Side-chain substitutions in a minibinder against an AAA+ lid domain

The site on this target, a eukaryotic AAA ATPase AAA+ lid domain-containing protein, poses a mixed chemical problem. Its largely helical surface sets leucine, methionine, isoleucine and proline among arginines and aspartates, so a binder must cover nonpolar patches while accommodating the charges beside them.

Target sequence: MADRRGAAAAVEKRIYIPLPDEPCRRQLLEINLRGVKVDASLDLDAMAKSLEGYSGADVTTLCRDAALMSMRRRIRGLRPDEIRSLPPEELDVPITAEDLTAARNKISPSVSQADVKKYLEWMNEYGSA

Starting binder, 63 residues in three helices: SDDKYIRELAAQLLMEILLEEVEENRKDRKKLEEIFDKFISLFKGFHEKSLKFAKKMKKETLN

Predicted starting complex, target first:
Amino acid sequence: MADRRGAAAAVEKRIYIPLPDEPCRRQLLEINLRGVKVDASLDLDAMAKSLEGYSGADVTTLCRDAALMSMRRRIRGLRPDEIRSLPPEELDVPITAEDLTAARNKISPSVSQADVKKYLEWMNEYGSA
Amino acid sequence: SDDKYIRELAAQLLMEILLEEVEENRKDRKKLEEIFDKFISLFKGFHEKSLKFAKKMKKETLN
Repeated sequence: MADRRGAAAAVEKRIYIPLPDEPCRRQLLEINLRGVKVDASLDLDAMAKSLEGYSGADVTTLCRDAALMSMRRRIRGLRPDEIRSLPPEELDVPITAEDLTAARNKISPSVSQADVKKYLEWMNEYGSA
Repeated sequence: SDDKYIRELAAQLLMEILLEEVEENRKDRKKLEEIFDKFISLFKGFHEKSLKFAKKMKKETLN
């Protein structure tokens, strides 16, 4: 059955936002990565090209997950209390192309993505608290 | 770098570690209570949104 995505999106949703094109995805990558260090080897132009079909929210999630991957490398072997005590500059590990690739494939050693999604939904719902 | 953003990421990382420990011990209520109490203590004064979430999840998981 043919998908009425184009026509339905234009009529049925007042706040529907079209998927970003490649230049917009490149801009979204830069915006979402401004708060963290990025390794010199990371080619954001190539990454933007590879993310066709991703929404703006998907790009934001990807960048957050990549930053978590880099941070996990720094805290390997540390206990939770040691992690809590690290200053931000020690946790801001440059994000590599490998981190972004792992995040795009959603490779996480043992964390349930459903549970992470519940936490993230909680954070968004109570953002002002 | 943005220290506020890095702190938010660190809180998410600690939450993910909590979630890993809960899944690994899902059948052991005594161990689950110890795990939740440890992380509730770690989030206090560090990241209040995660503290609230951890308390809610403890209640839902153990009650």

Every structure and every effect on binding described here is computed by a predictive model, and none is measured. Each variant is made from, and compared with, the best design so far, called the incumbent.

With glycine in place of Ala10, in the binder's first helix, the design ranks far lower. Either residue only grazes target Met71 and Leu91, but neighboring contacts rearrange, and binder Leu14 leaves target Pro80 and Ile83. Glycine's flexibility may destabilize the helix.

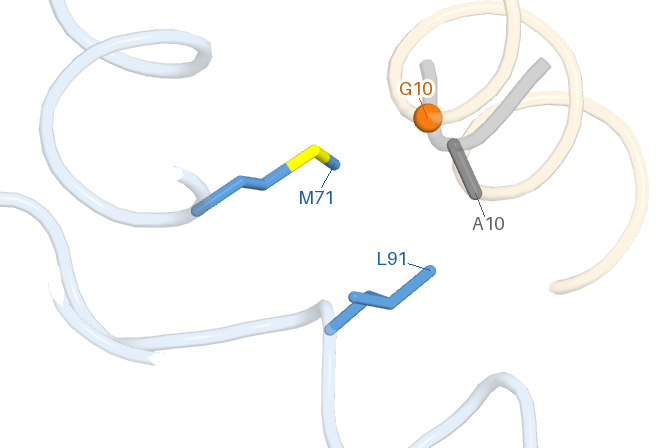
Glycine in place of Ala10 near target Met71 and Leu91, with the old side chain gray, the new one orange and target residues blue. Only one of the repeated predictions is pictured each time, with dashes for its possible hydrogen bonds; the text counts only contacts that most of the models share.

Isoleucine in place of Leu9, in the same helix, is predicted to bind far worse. Leucine rests against target Arg64, Leu68 and Met71, whereas the variant cannot be placed reliably. Since the two residues are isomers, shape is the likely issue: isoleucine branches closer to the backbone.

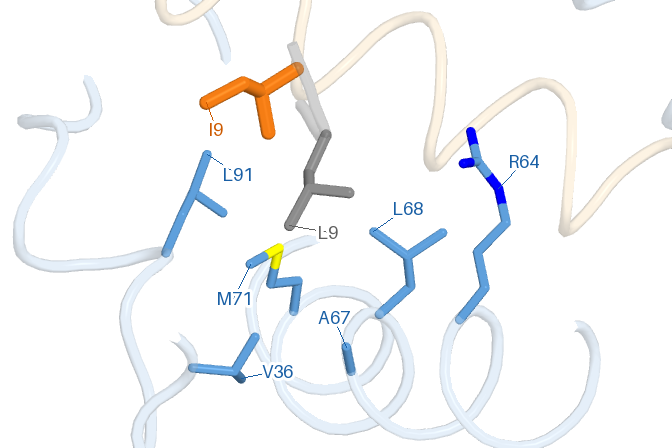
Isoleucine in place of Leu9, with target Arg64, Leu68, Met71 and nearby residues.

Alanine in place of Met15, also in the first helix, leaves the ranking essentially unchanged. Both residues touch target Tyr119, and only modest shifts occur elsewhere, suggesting that the long side chain adds little. The starting design remains the incumbent.

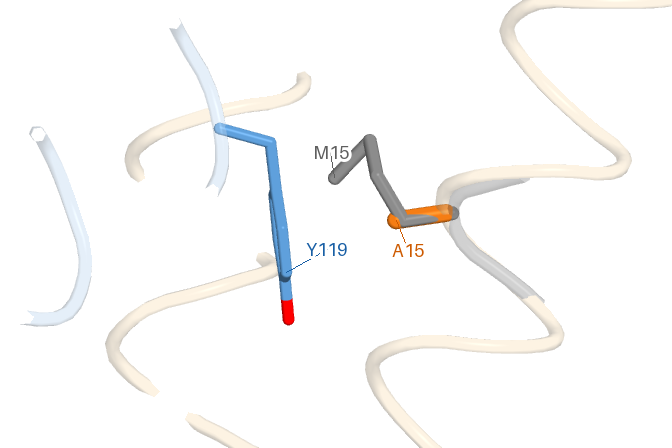
Alanine in place of Met15 beside target Tyr119.

In the second helix, isoleucine in place of Leu42 ranks worse. Leucine contacts target Pro80, Asp81 and Arg84 and forms a backbone hydrogen bond with that arginine. Isoleucine retains only Pro80, perhaps because its different branching shifts the end of the helix.

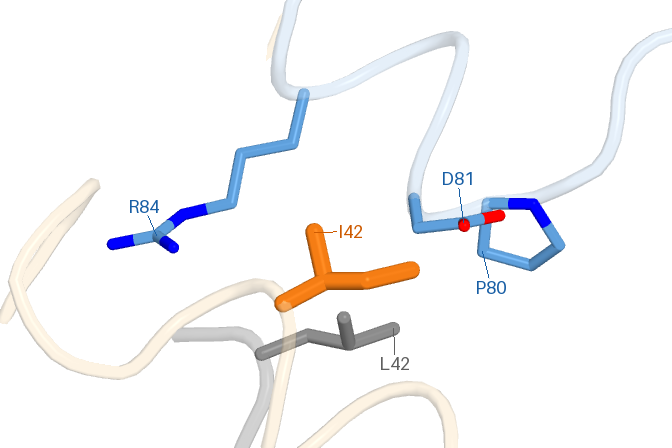
Isoleucine in place of Leu42, with target Pro80, Asp81 and Arg84.

A variant combining isoleucine in place of Phe46, in the loop after the second helix, with phenylalanine in place of Lys56, in the third helix, is inferior by the score. The positions keep their respective target partners, Arg84 and Trp122. Binder Arg26 gains a salt bridge to target Asp115, but binder Asp2 loses its backbone hydrogen bond to target Gly35, and binder Leu9 leaves target Arg64. The decline cannot be assigned to either substitution alone.

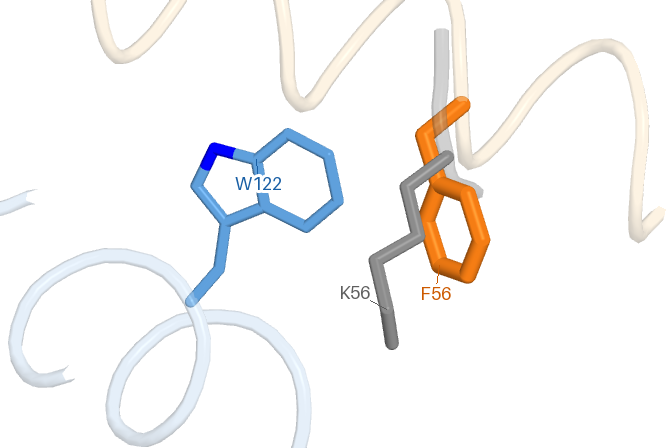
Phenylalanine in place of Lys56 beside target Trp122.

Predicted affinity decreases sharply with tyrosine in place of Ile6. This first-helix isoleucine nestles against target Pro88, Leu91 and Asp92, while the variant yields no dependable model of the complex. A large, rigid ring may not fit the available space.

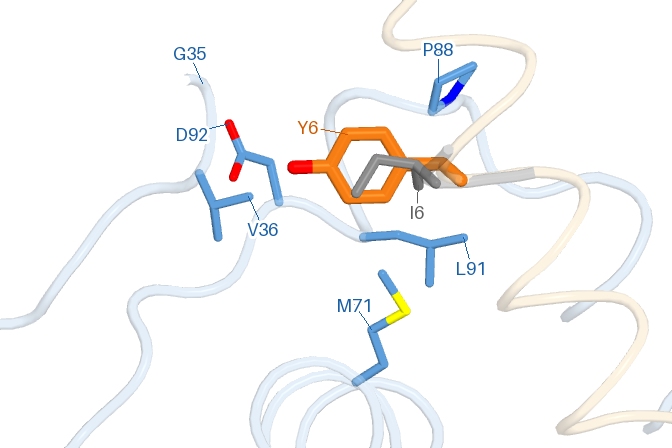
Tyrosine in place of Ile6, with target Pro88, Leu91, Asp92 and surrounding residues.

Threonine in place of Leu9 ranks much lower. Leucine's packing against target Arg64, Leu68 and Met71 again gives way to an uncertain placement. Threonine shares isoleucine's early branch and is also smaller and more polar, all plausibly unsuited to this patch.

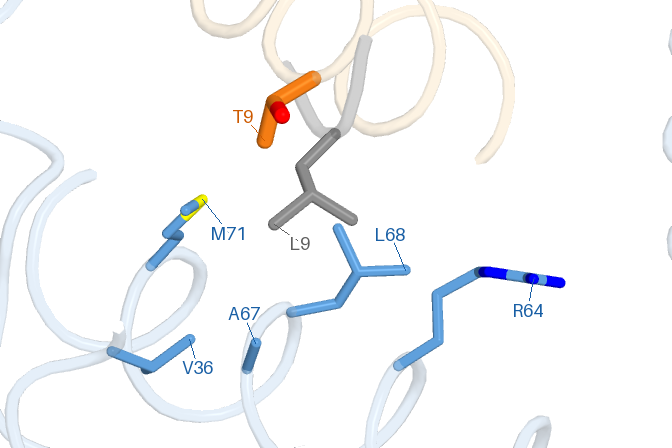
Threonine in place of Leu9, with target Arg64, Leu68, Met71 and their neighbors.

The design with tryptophan in place of Leu9 is predicted to bind much worse. The indole touches target Ala67 and Met71 but gives up Arg64 and Leu68, and binder Ser1 and Asp2 lose their hydrogen bonds to the target. Together, the three replacements suggest that leucine's particular shape matters more than hydrophobic bulk.

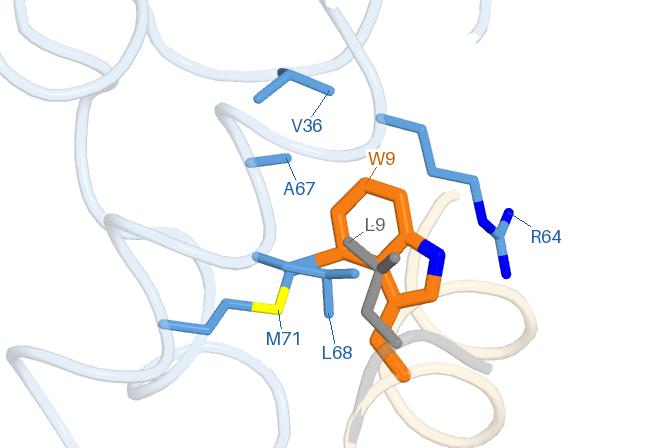
Tryptophan in place of Leu9, with target Ala67, Leu68, Met71 and adjacent residues.

Tyrosine in place of Leu13, in the first helix, together with isoleucine in place of Phe53, in the third, ranks far worse. Leucine lies against target Met71, Arg72 and Ile75, and tyrosine exchanges Met71 for Ile83. Phenylalanine contacts target Lys118, Tyr119 and Trp122, whereas isoleucine finds no stable partner. This variant cannot separate the two effects.

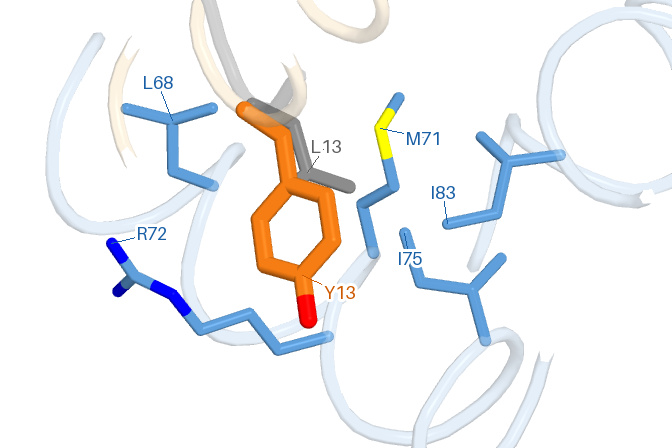
Tyrosine in place of Leu13 in the double variant, with target Met71, Arg72, Ile75 and Ile83.

On its own, tyrosine in place of Leu13 is also greatly inferior by the score. The ring touches target Ile75 and Ile83, abandoning Met71 and Arg72, and binder Glu20 loses its salt bridge to target Arg72. The tyrosine thus suffices for a large decline, probably through poor fit, and the cost of replacing binder Phe53 remains unresolved.

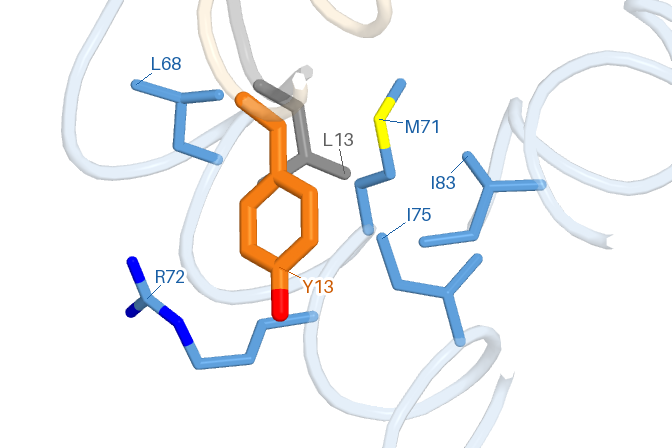
Tyrosine alone in place of Leu13, with target Met71, Arg72, Ile75 and Ile83.

Methionine in place of Ala10 ranks lower. It packs against target Leu91, which alanine only brushes, but binder Leu9 loses target Arg64, and binder Glu16 approaches the like charge of target Asp65. Considered with the glycine result, this suggests that the position suits a small residue that favors a helix.

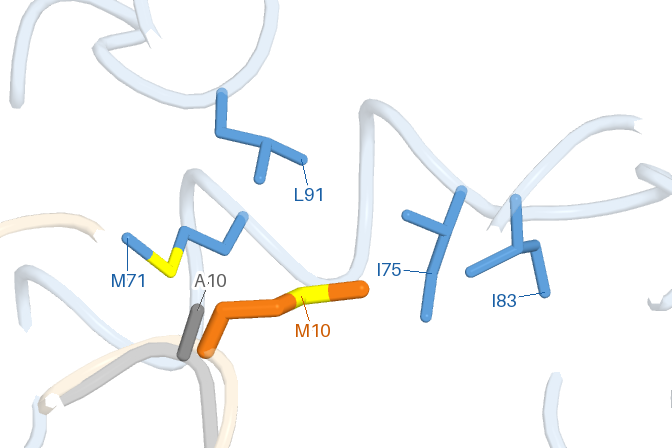
Methionine in place of Ala10, with the old binder overlaid on the new pose, near target Met71, Ile75, Ile83 and Leu91.

With tyrosine in place of Phe46, the design ranks higher and becomes the incumbent. Both rings lie against target Arg84, a common pairing of aromatic and arginine side chains. The hydroxyl may suit this polar environment, but the contacts are unchanged and do not explain the gain.

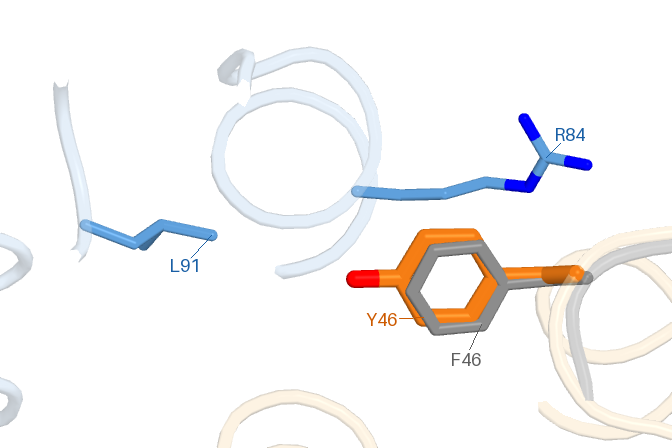
Tyrosine in place of Phe46, with target Arg84 and Leu91.

Against this incumbent, predicted affinity decreases greatly for methionine in place of Leu13. Methionine keeps target Met71, Arg72 and Ile75 and adds Leu68, yet binder Leu14 and Phe39 both lose target Pro80, and binder Asp2 loses its hydrogen bond to target Gly35. Like tyrosine, methionine reaches farther than leucine and may disturb how the binder sits.

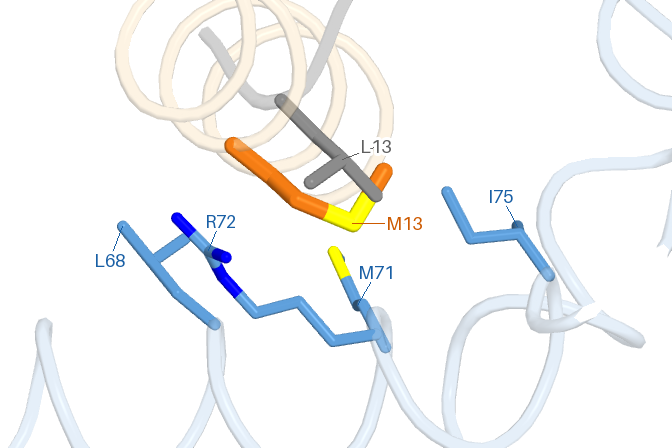
Methionine in place of Leu13, with target Leu68, Met71, Arg72 and Ile75.

Asparagine in place of Ser50, in the third helix, is predicted to bind worse. Serine hydrogen-bonds to target Tyr119, but asparagine makes no lasting contact, and binder Gln12 also leaves that tyrosine. The larger amide may lack the geometry to replace the hydroxyl.

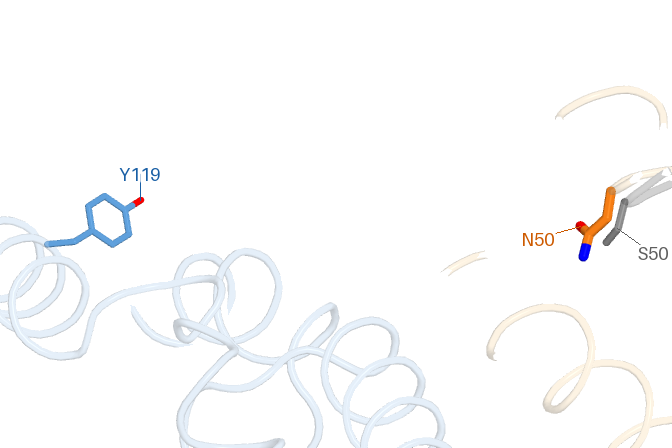
Asparagine in place of Ser50 near target Tyr119.

Glutamate in place of Gln12, in the first helix, combined with arginine in place of Lys56, ranks better, and both substitutions join Tyr46 in the incumbent. Glutamine's hydrogen bond to target Arg64 becomes a salt bridge, with packing against target Leu68 kept and that against Tyr119 lost. Binder Arg56 has no persistent contact, whereas lysine touched target Trp122, and other third-helix contacts also lapse. The new charge pair is a plausible source of the gain, although neither substitution is tested alone.

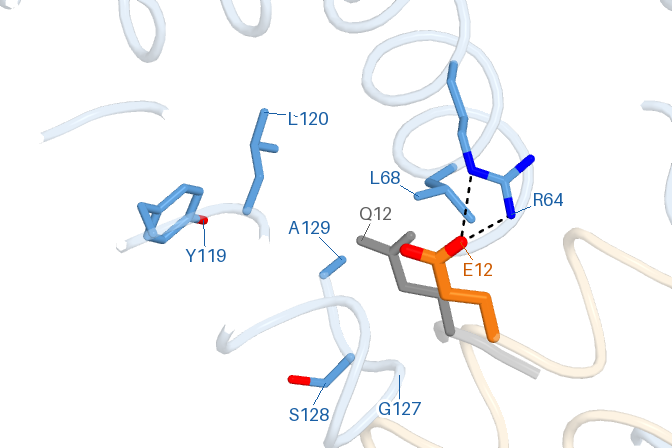
Glutamate in place of Gln12, with target Arg64, Leu68, Tyr119 and nearby residues.

Predicted affinity increases with methionine in place of Ile17, and this first-helix substitution is retained. Isoleucine scarcely reaches target Pro80 and Ile83, while the longer, flexible methionine packs against both, apparently filling unused space. Binder Glu8 also gains a salt bridge to target Arg64.

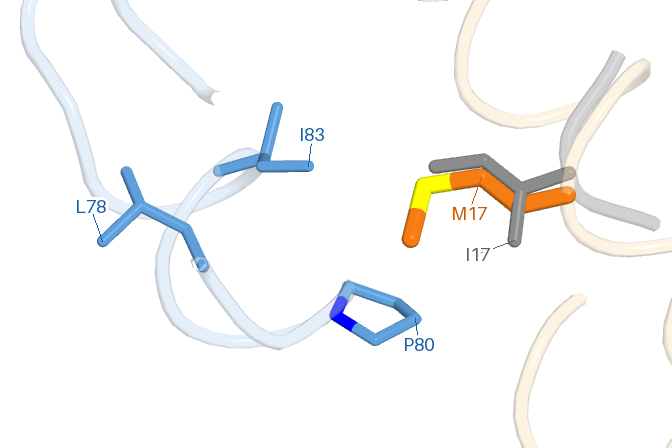
Methionine in place of Ile17, with target Leu78, Pro80 and Ile83.

The best design overall carries Glu12, Met17, Tyr46 and Arg56. It ranks far higher than the starting binder, and its interface is predicted with confidence.

Final sequence: SDDKYIRELAAELLMEMLLEEVEENRKDRKKLEEIFDKFISLFKGYHEKSLKFAKRMKKETLN

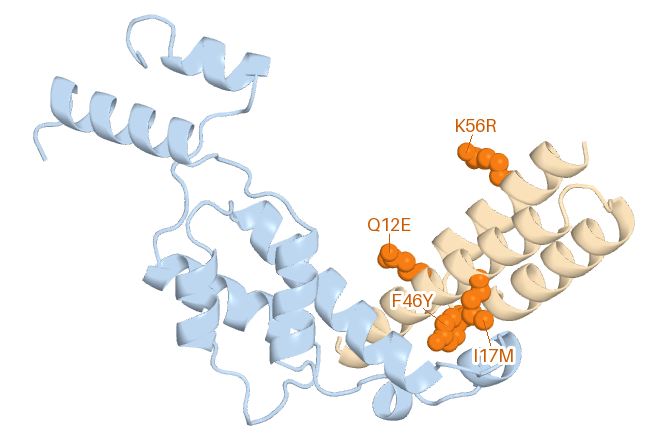
The final complex, with the target pale blue, the binder pale orange and the substituted side chains as orange spheres.

For this target, the predictions favor a first helix with closely fitted aliphatic side chains: binder Ile6 against target Pro88 and Leu91, binder Leu9 and Leu13 along target Leu68 and Met71, and a small alanine at binder position 10. Binder Leu14, Met17, Phe39 and Leu42 cover the patch around target Pro80, where methionine's reach appears useful. Acidic residues flank this core, with binder Glu8 and Glu12 pairing with target Arg64, and binder Glu16 with target Arg72. Target Arg84 is met by binder Tyr46 and by backbone hydrogen bonds from binder Leu42 and Lys44. The third helix contributes no steady contact in the final model, although serine is preferred to asparagine at position 50 in an earlier incumbent. The predictions disfavor aromatic rings at binder positions 6, 9 and 13, branching next to the backbone at 9 and 42, glycine at 10, and methionine at 10 or 13.